# Reading an Antibody Interface on a Helix-Turn-Helix Protein

The target was a helix-turn-helix protein from Chitinophaga, a member of a fold family best known for binding DNA. The binder was an antibody Fv with a heavy chain (HC) and a light chain (LC), each numbered sequentially from its first residue.

Target sequence: MSNYMEELYIFAFNVTAAQNARGFSEMDLAAIMGVEVSYLNKILNARRQPGFRMIHRIAEALDMPAGELLSTIPPPEELQKFKESLIELHRKNLERKKQQAASKPRNSKTTRKNSTAAK

Starting binder: VH: QVQLQQSGAEVMKPGASVKISCKGTGYTDTNYYIEWVKQRPGHGLERIGEIHLLIGKTNYNEKFRGKATFTADKSSKTAYMQLSSLTSEDSAVYYCARASLFYPEMRYWGQGTSVTVSS VL: DVLMTQTPLSLPVSLGDQASISCRSSQSINSFLGFNTLEWYLQKPGQSPKLLIYKFSNRHSGVPDRFSGSGSGTDFTLKISRVEAEDLGVYYCFQRRGLTGTFGGGTKLEIK

Here is the predicted structure of the unmutated complex.
């Protein structure tokens, strides 16, 4: 398993913990950042890797050092539960997209074209 | 150089409402909380709750839910607390203070606003 | 809600003495990412409170090194190694626990 996925899960966990500490929704954090909530949601669900600029914007919005978000090690059992929940959410999202694509009136090119699922 | 300036002393009748202001100067950022703190004569400090200046999210000490209502005007960096249905127990000095998410300690305090509810 | 028990209520001292103020929490404090903290404030007569110690043991800017905070779990202590006249006033501990925060009852530091 790639080491960057572990770091991505740690980052997502720590941002989520910071949100929960002050009762923020993802919409609240997105409003502080001035970004679309759907974009932030993908990062926090480990479906999109943030670049350094986005890591900085999240850290700035939380008024936290980026290093704290990237490197503070969560309790191992909580991190594992978090990872498992995100993997299951991703699986459910892929099933939903397959069902939406299958219900479109063809054709054609839409039913045979698999979106790249490399996520 | 960060300063919080509160509105002046109020003398109120029982059953009335009062609105206290807390204006910030010496900074441009709005990504922070204004905390509200009560101090009755001869008593200690008691936290009422907080409001996020930028997004308007509020968190109340349950004891003050329904008594205190927070609002904010981010363009003027001013937070407000309204106290409703005043009684003699509401006679106190009320402080505002500034805190942030990662640095939740109250680093900057207003000068206090005395509210006296005369019977 | 968390209860904060602060002792003593009054602490008479001579200038130059050591002073020690205790604060006990009804619940243990977990400090993951620093959002749950214990802080100390001083309120001098006629003034607003001011921060002394944050995140258990860190001195705020401008606070003399004769002030130190210590403790963990449920038991916390503020020590003043050598009391000066400017240190007189009422000291409060404060526990921040995510969305909630509770002051201790206060300790008045005064000259004998």

The binder covered a surface made of helix residues, from Phe13 to Arg22 and around Asp28, Ile32 and Glu60, and loop residues, including Phe24, Asp63 to Pro65 and Thr72 to Pro75. Much of it was nonpolar, with the positive charge of Arg22 in its midst.

In the starting model, HC Tyr33 and Leu101 lay against the target's Arg22 and Phe24, and HC Glu50 paired with Arg22. HC His52, Leu54 and Ile55 met Ile32, while HC Phe102 covered Met64 and Pro65. On the light chain, Phe32, Leu33 and Phe35 lined the helix and the proline loop.

Structures and outcomes alike were computed, not measured: a structure prediction model's own judgment of the interface stood in for the effect of each change. Each variant was compared with the parent sequence, meaning the best design so far, and replaced it only if predicted to be better.

## Trial 1

The variant with HC leucine 101 to tyrosine and LC phenylalanine 32 to tyrosine was scored; predicted verdict, strongly detrimental. The parent sequence stayed. LC Tyr32 kept the contacts of Phe32 with the target's Phe13, Thr72 and prolines, and added a hydrogen bond to Asn14. HC Tyr101, however, lost the backbone hydrogen bond to Arg22 and the contact with Phe24. That loss may have mattered, but the pair was tested together.

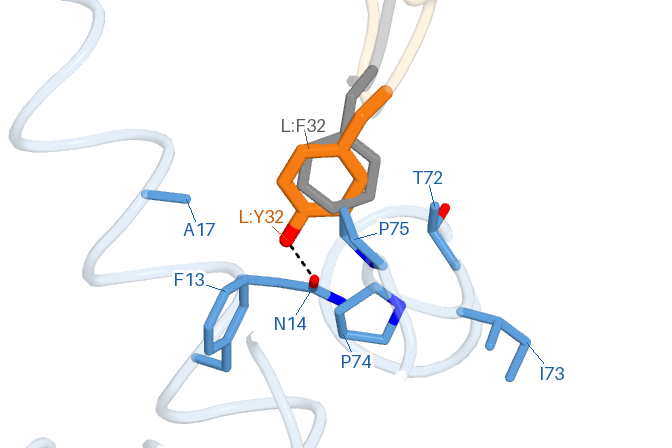
LC phenylalanine 32 to tyrosine, with the old side chain in gray, the new one in orange and target residues, including Phe13, Asn14 and Pro74, in blue. Only one of the repeated predictions is pictured each time, with dashes for its possible hydrogen bonds; a bond that most other predictions lack is treated as absent in the text.

## Trial 2

With HC histidine 52 to methionine and LC phenylalanine 32 to serine, binding was predicted to weaken. The parent sequence stayed. HC Met52, in CDR-H2, still met the target's Ile32 and also reached Phe24. LC Ser32, in CDR-L1, kept only marginal contact with Thr72 and Pro75, where Phe32 had covered Phe13 and two prolines. Serine was probably too small to fill that nonpolar site.

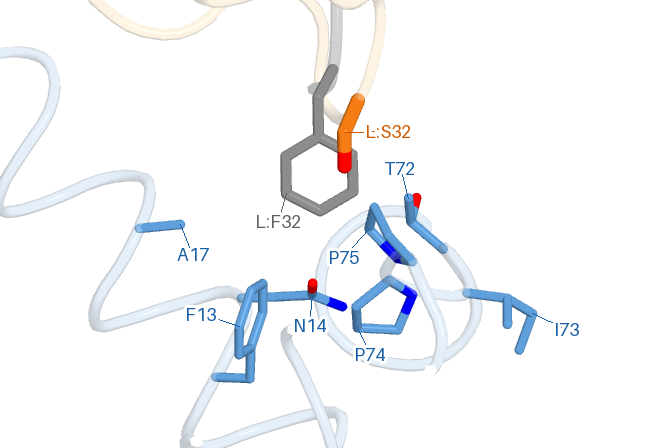
LC phenylalanine 32 to serine, shown with target residues including Phe13, Thr72, Pro74 and Pro75.

## Trial 3

The changes were HC leucine 101 to aspartate and HC phenylalanine 102 to valine, and the computed verdict was destabilizing for binding. The parent sequence stayed. Both residues sit in CDR-H3. Leu101 had lain against the target's Arg22, Phe24 and Leu62, and Phe102 against Met64 and Pro65; their replacements made only glancing contacts. The salt bridge from HC Glu50 to Arg22 also disappeared. One likely factor is that Asp101 put a negative charge near the target's Asp63.

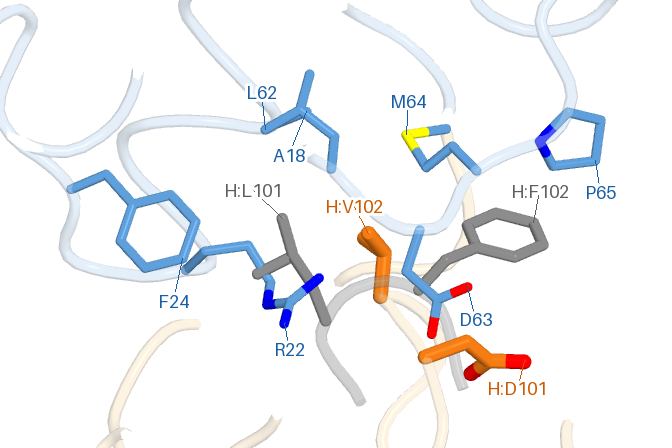
HC leucine 101 to aspartate and phenylalanine 102 to valine, shown with target residues including Arg22, Asp63 and Met64.

## Trial 4

The complex formed by the target and the binder bearing HC leucine 54 to tryptophan and LC phenylalanine 35 to tryptophan was likely looser than with the parent sequence, which stayed. HC Trp54 still touched the target's Ile32, and LC Trp35 kept all the contacts of Phe35 while adding Ala17. The one listed loss was HC His52's contact with Ile32. The larger rings may have crowded their neighbors, though the contacts alone do not settle it.

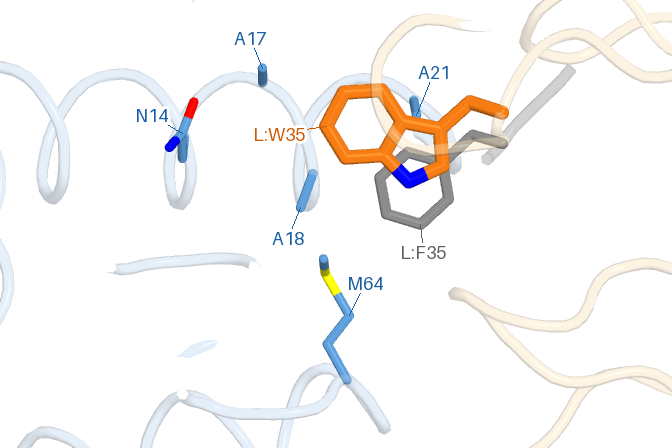
LC phenylalanine 35 to tryptophan, shown with target residues including Ala17, Ala18, Ala21 and Met64.

## Trial 5

Following HC tyrosine 33 to phenylalanine and LC phenylalanine 32 to tyrosine, this binder was predicted to bind the target more strongly. Both mutations were carried forward. HC Phe33, in CDR-H1, covered the target's Arg22 and Phe24 just as Tyr33 had. LC Tyr32 kept its aromatic contacts and gained Ala17 and a hydrogen bond to Asn14, while HC Asn59 newly bonded to the backbone of Arg22. Tyrosine plausibly suited this mixed site by pairing a ring with a polar group, but neither mutation was isolated.

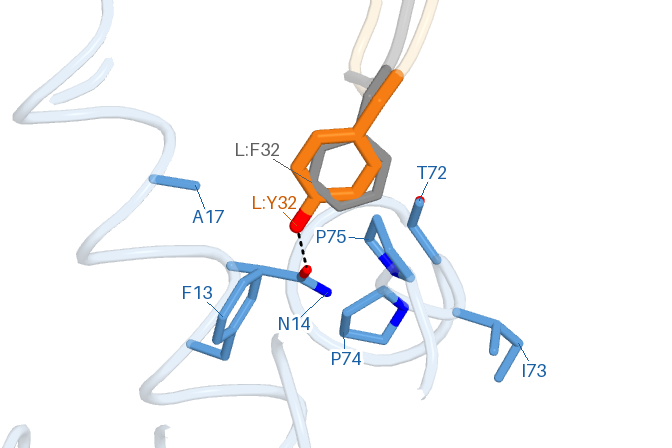
LC phenylalanine 32 to tyrosine, shown with target residues including Phe13, Asn14, Ala17 and Pro75.

## Trial 6

The variant with HC phenylalanine 102 to tyrosine and LC phenylalanine 35 to leucine was scored; predicted verdict, inconsequential. The parent sequence stayed. HC Tyr102 held the target's Met64 and Pro65 but gave up Glu68. LC Leu35 exchanged Met64 for Ala17 and kept both Ala18 and Ala21. Both new side chains were still largely nonpolar, which may be why little changed.

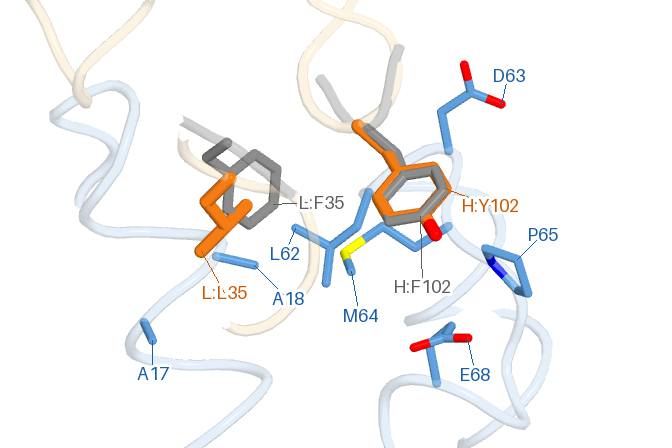
HC phenylalanine 102 to tyrosine and LC phenylalanine 35 to leucine, shown with target residues including Ala18, Met64 and Glu68.

## Trial 7

With HC phenylalanine 33 to aspartate and HC leucine 101 to tyrosine, binding was predicted to improve. Both mutations were carried forward. Phe33 had covered the target's Arg22 and Phe24; Asp33 instead formed a salt bridge with Arg22, an expected match of opposite charges. Tyr101 kept contact with Arg22 but not Leu62. Nearby, HC Tyr103 gained Asp63, Met64 and Pro65, while HC Glu35 and Glu50 lost their salt bridges with Arg22. The gain belongs to the pair.

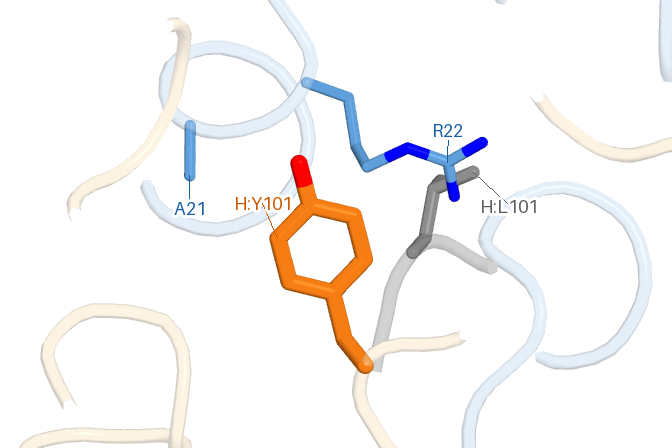
HC leucine 101 to tyrosine, with the old binder laid onto the new pose, shown with target residues Ala21 and Arg22.

## Trial 8

The changes were HC tyrosine 101 to asparagine and LC leucine 99 to histidine, and the computed verdict was destabilizing for binding. The parent sequence stayed. HC Asn101 lost Tyr101's contact with the target's Arg22 and only grazed Asp63; HC Tyr103 lost all its listed contacts. LC His99, in CDR-L3, kept most of Leu99's contacts and added a side-chain hydrogen bond to the backbone of Ala21. The smaller, nonaromatic Asn101 may have been the weaker fit.

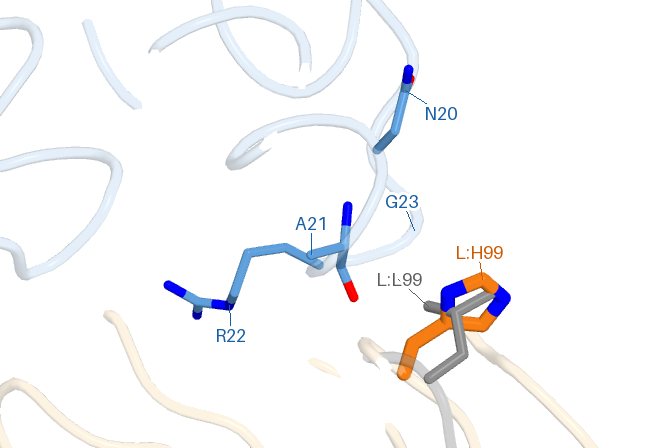
LC leucine 99 to histidine, shown with target residues including Ala21, Arg22 and Gly23.

## Trial 9

The complex formed by the target and the binder bearing HC histidine 52 to serine and LC phenylalanine 35 to tyrosine was likely much looser than with the parent sequence, which stayed. His52 had met the target's Phe24 and Ile32, and Phe35 had met Ala18, Ala21, Arg22 and Met64. Neither replacement could be placed reliably, so no contact-level explanation is available.

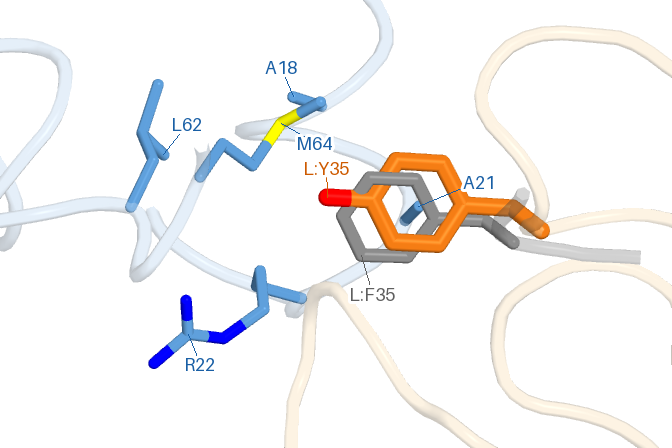
LC phenylalanine 35 to tyrosine, shown with target residues including Ala18, Ala21 and Met64.

## Trial 10

Following HC isoleucine 55 to proline and LC phenylalanine 35 to leucine, this binder was predicted to bind the target far more weakly. The parent sequence stayed. HC Pro55 kept Ile55's contacts with the target's Phe24, Asp28 and Ile32, and LC Leu35 lost Arg22 and Met64 while gaining Ala17. These contacts do not explain so large a drop. Proline's rigidity may have disturbed the CDR-H2 loop.

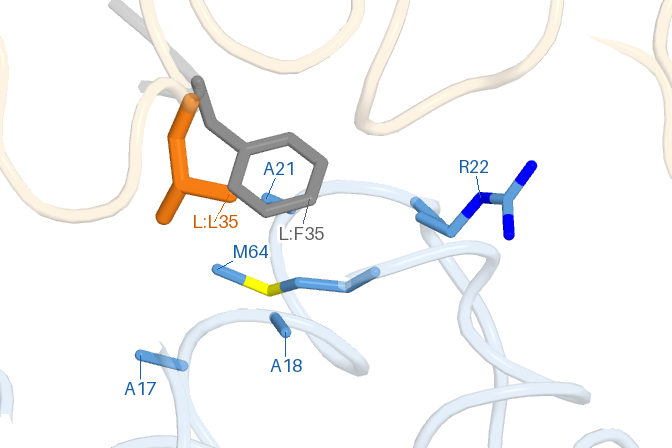
LC phenylalanine 35 to leucine, shown with target residues including Ala17, Ala21 and Met64.

## Trial 11

The variant with HC isoleucine 55 to asparagine and LC phenylalanine 35 to arginine was scored; predicted verdict, strongly detrimental. The parent sequence stayed. Both mutations put polar side chains where nonpolar ones had met the target, Ile55 at Phe24 and Ile32, and Phe35 at Ala18, Ala21 and Met64. That mismatch is a plausible cause, but the model gave no dependable position for either newcomer.

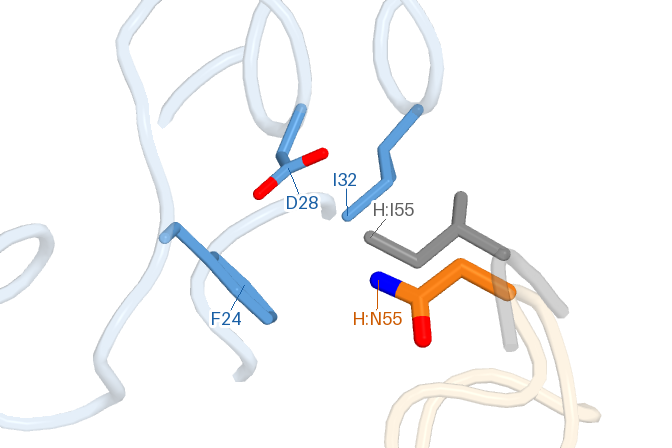
HC isoleucine 55 to asparagine, shown with target residues Phe24, Asp28 and Ile32.

## Trial 12

With HC histidine 52 to serine and LC leucine 99 to glutamine, binding was predicted to weaken greatly. The parent sequence stayed. His52 had contacted the target's Phe24 and Ile32, and Leu99 had covered Ala21, Arg22 and Gly23. The new side chains had no trustworthy placement, leaving the cause open.

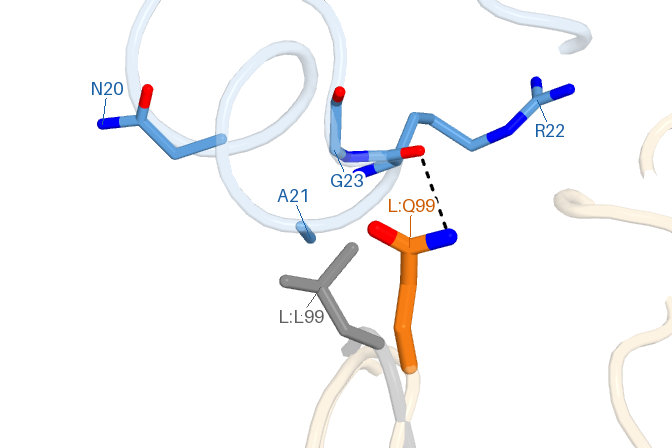
LC leucine 99 to glutamine, shown with target residues including Ala21, Arg22 and Gly23.

## Trial 13

The changes were HC tyrosine 103 to methionine and LC leucine 33 to tyrosine, and the computed verdict was strongly destabilizing for binding. The parent sequence stayed. HC Met103 kept the target's Asp63 and Pro65 but lost Met64. LC Tyr33 held none of Leu33's contacts with Asn14, Glu68 and Thr72, perhaps because the bulkier ring did not fit there.

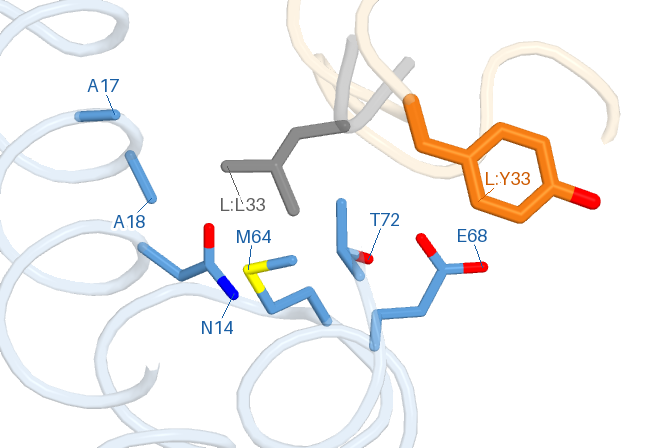
LC leucine 33 to tyrosine, shown with target residues including Asn14, Glu68 and Thr72.

## Trial 14

The complex formed by the target and the binder bearing HC aspartate 33 to phenylalanine and HC methionine 106 to aspartate was likely tighter than with the parent sequence. Both mutations were carried forward. Phe33 traded the salt bridge with the target's Arg22 for contact with Arg22 and Phe24. Position 106 made no steady contact before or after. HC Asn59, Ser100 and Tyr101 gained hydrogen bonds to Arg22, Asp63 and Ala21 respectively. Phe33's aromatic surface probably suited Phe24, though the mutations were not separated.

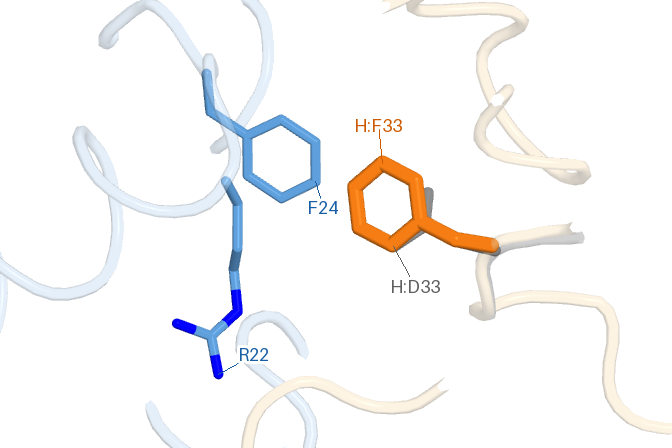
HC aspartate 33 to phenylalanine, shown with target residues Arg22 and Phe24.

## Trial 15

Following HC threonine 58 to proline and HC phenylalanine 102 to tyrosine, this binder was predicted to bind about as strongly as before. The parent sequence stayed. Position 58 had no steady contact either way, and Tyr102 kept the target's Met64, Pro65 and Glu68. HC Asn59 lost its hydrogen bond to Arg22, apparently at little cost. Retaining an aromatic ring at 102 may explain the tolerance.

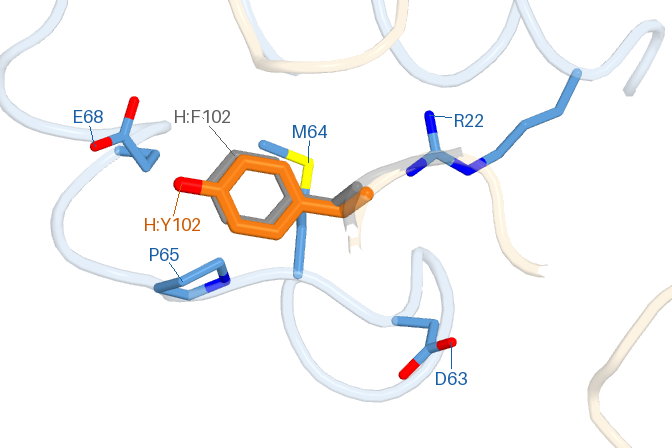
HC phenylalanine 102 to tyrosine, shown with target residues including Met64, Pro65 and Glu68.

## Trial 16

The variant with HC asparagine 31 to histidine and LC glycine 98 to phenylalanine was scored; predicted verdict, detrimental. The parent sequence stayed. Asn31's side chain had bonded to the backbone of the target's Glu60 and Ala61; His31 touched Ile32 and Glu60 without those bonds. LC Phe98 gained Ala21 and Arg22, but HC Asn59 and Tyr101 lost their hydrogen bonds. The lost polar contacts probably outweighed the added surface.

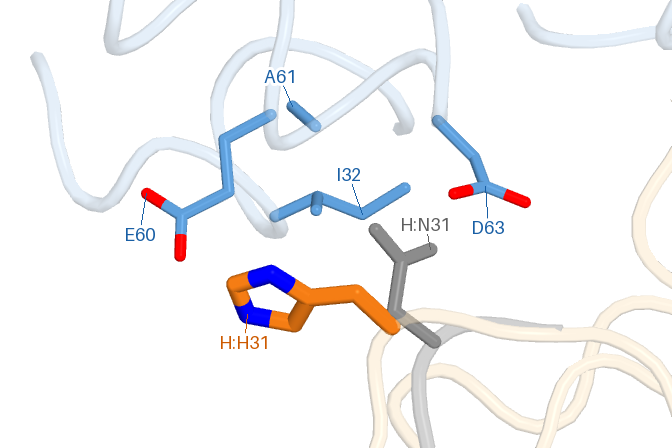
HC asparagine 31 to histidine, shown with target residues including Ile32, Glu60 and Ala61.

## The Final Design

The best design was the parent sequence established in Trial 14. It was predicted to be far better than the start, with a confidently modelled interface. It differed by HC Phe33, Tyr101 and Asp106, and LC Tyr32.

Final binder: VH: QVQLQQSGAEVMKPGASVKISCKGTGYTDTNYFIEWVKQRPGHGLERIGEIHLLIGKTNYNEKFRGKATFTADKSSKTAYMQLSSLTSEDSAVYYCARASYFYPEDRYWGQGTSVTVSS VL: DVLMTQTPLSLPVSLGDQASISCRSSQSINSYLGFNTLEWYLQKPGQSPKLLIYKFSNRHSGVPDRFSGSGSGTDFTLKISRVEAEDLGVYYCFQRRGLTGTFGGGTKLEIK

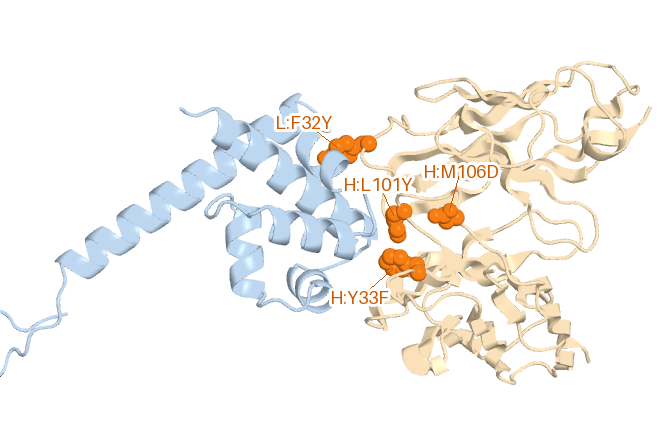
The whole final complex, with the target in pale blue, the binder in pale orange and the side chains that differ from the start as orange spheres.

## What This Target Wants from a Binder

Around Arg22 and Phe24, the predictions favor an aromatic residue at HC 33; aspartate also served there, through charge pairing. Tyrosine at HC 101 depended on context, failing in one pairing and succeeding in another, while aspartate and asparagine appeared only in weaker variants.

Against Ile32, they favor keeping HC His52, Leu54 and Ile55; every replacement tried accompanied a decline, though always alongside a light-chain mutation. At Met64 and Pro65, HC 102 accepted phenylalanine or tyrosine, and HC Tyr103 was best left alone. HC Asn31 suited the exposed backbone at Glu60 and Ala61.

On the light chain, the predictions favor an aromatic residue at 32, with tyrosine adding a bond to Asn14, and leucine at 33 and 99. Phenylalanine remained the safest choice at 35, where leucine was tolerated once.

The pattern to avoid is a small, polar or charged side chain where a nonpolar one covers the target, or extra bulk where the fit is already close. Because mutations came in pairs, these remain predicted tendencies, not proven rules.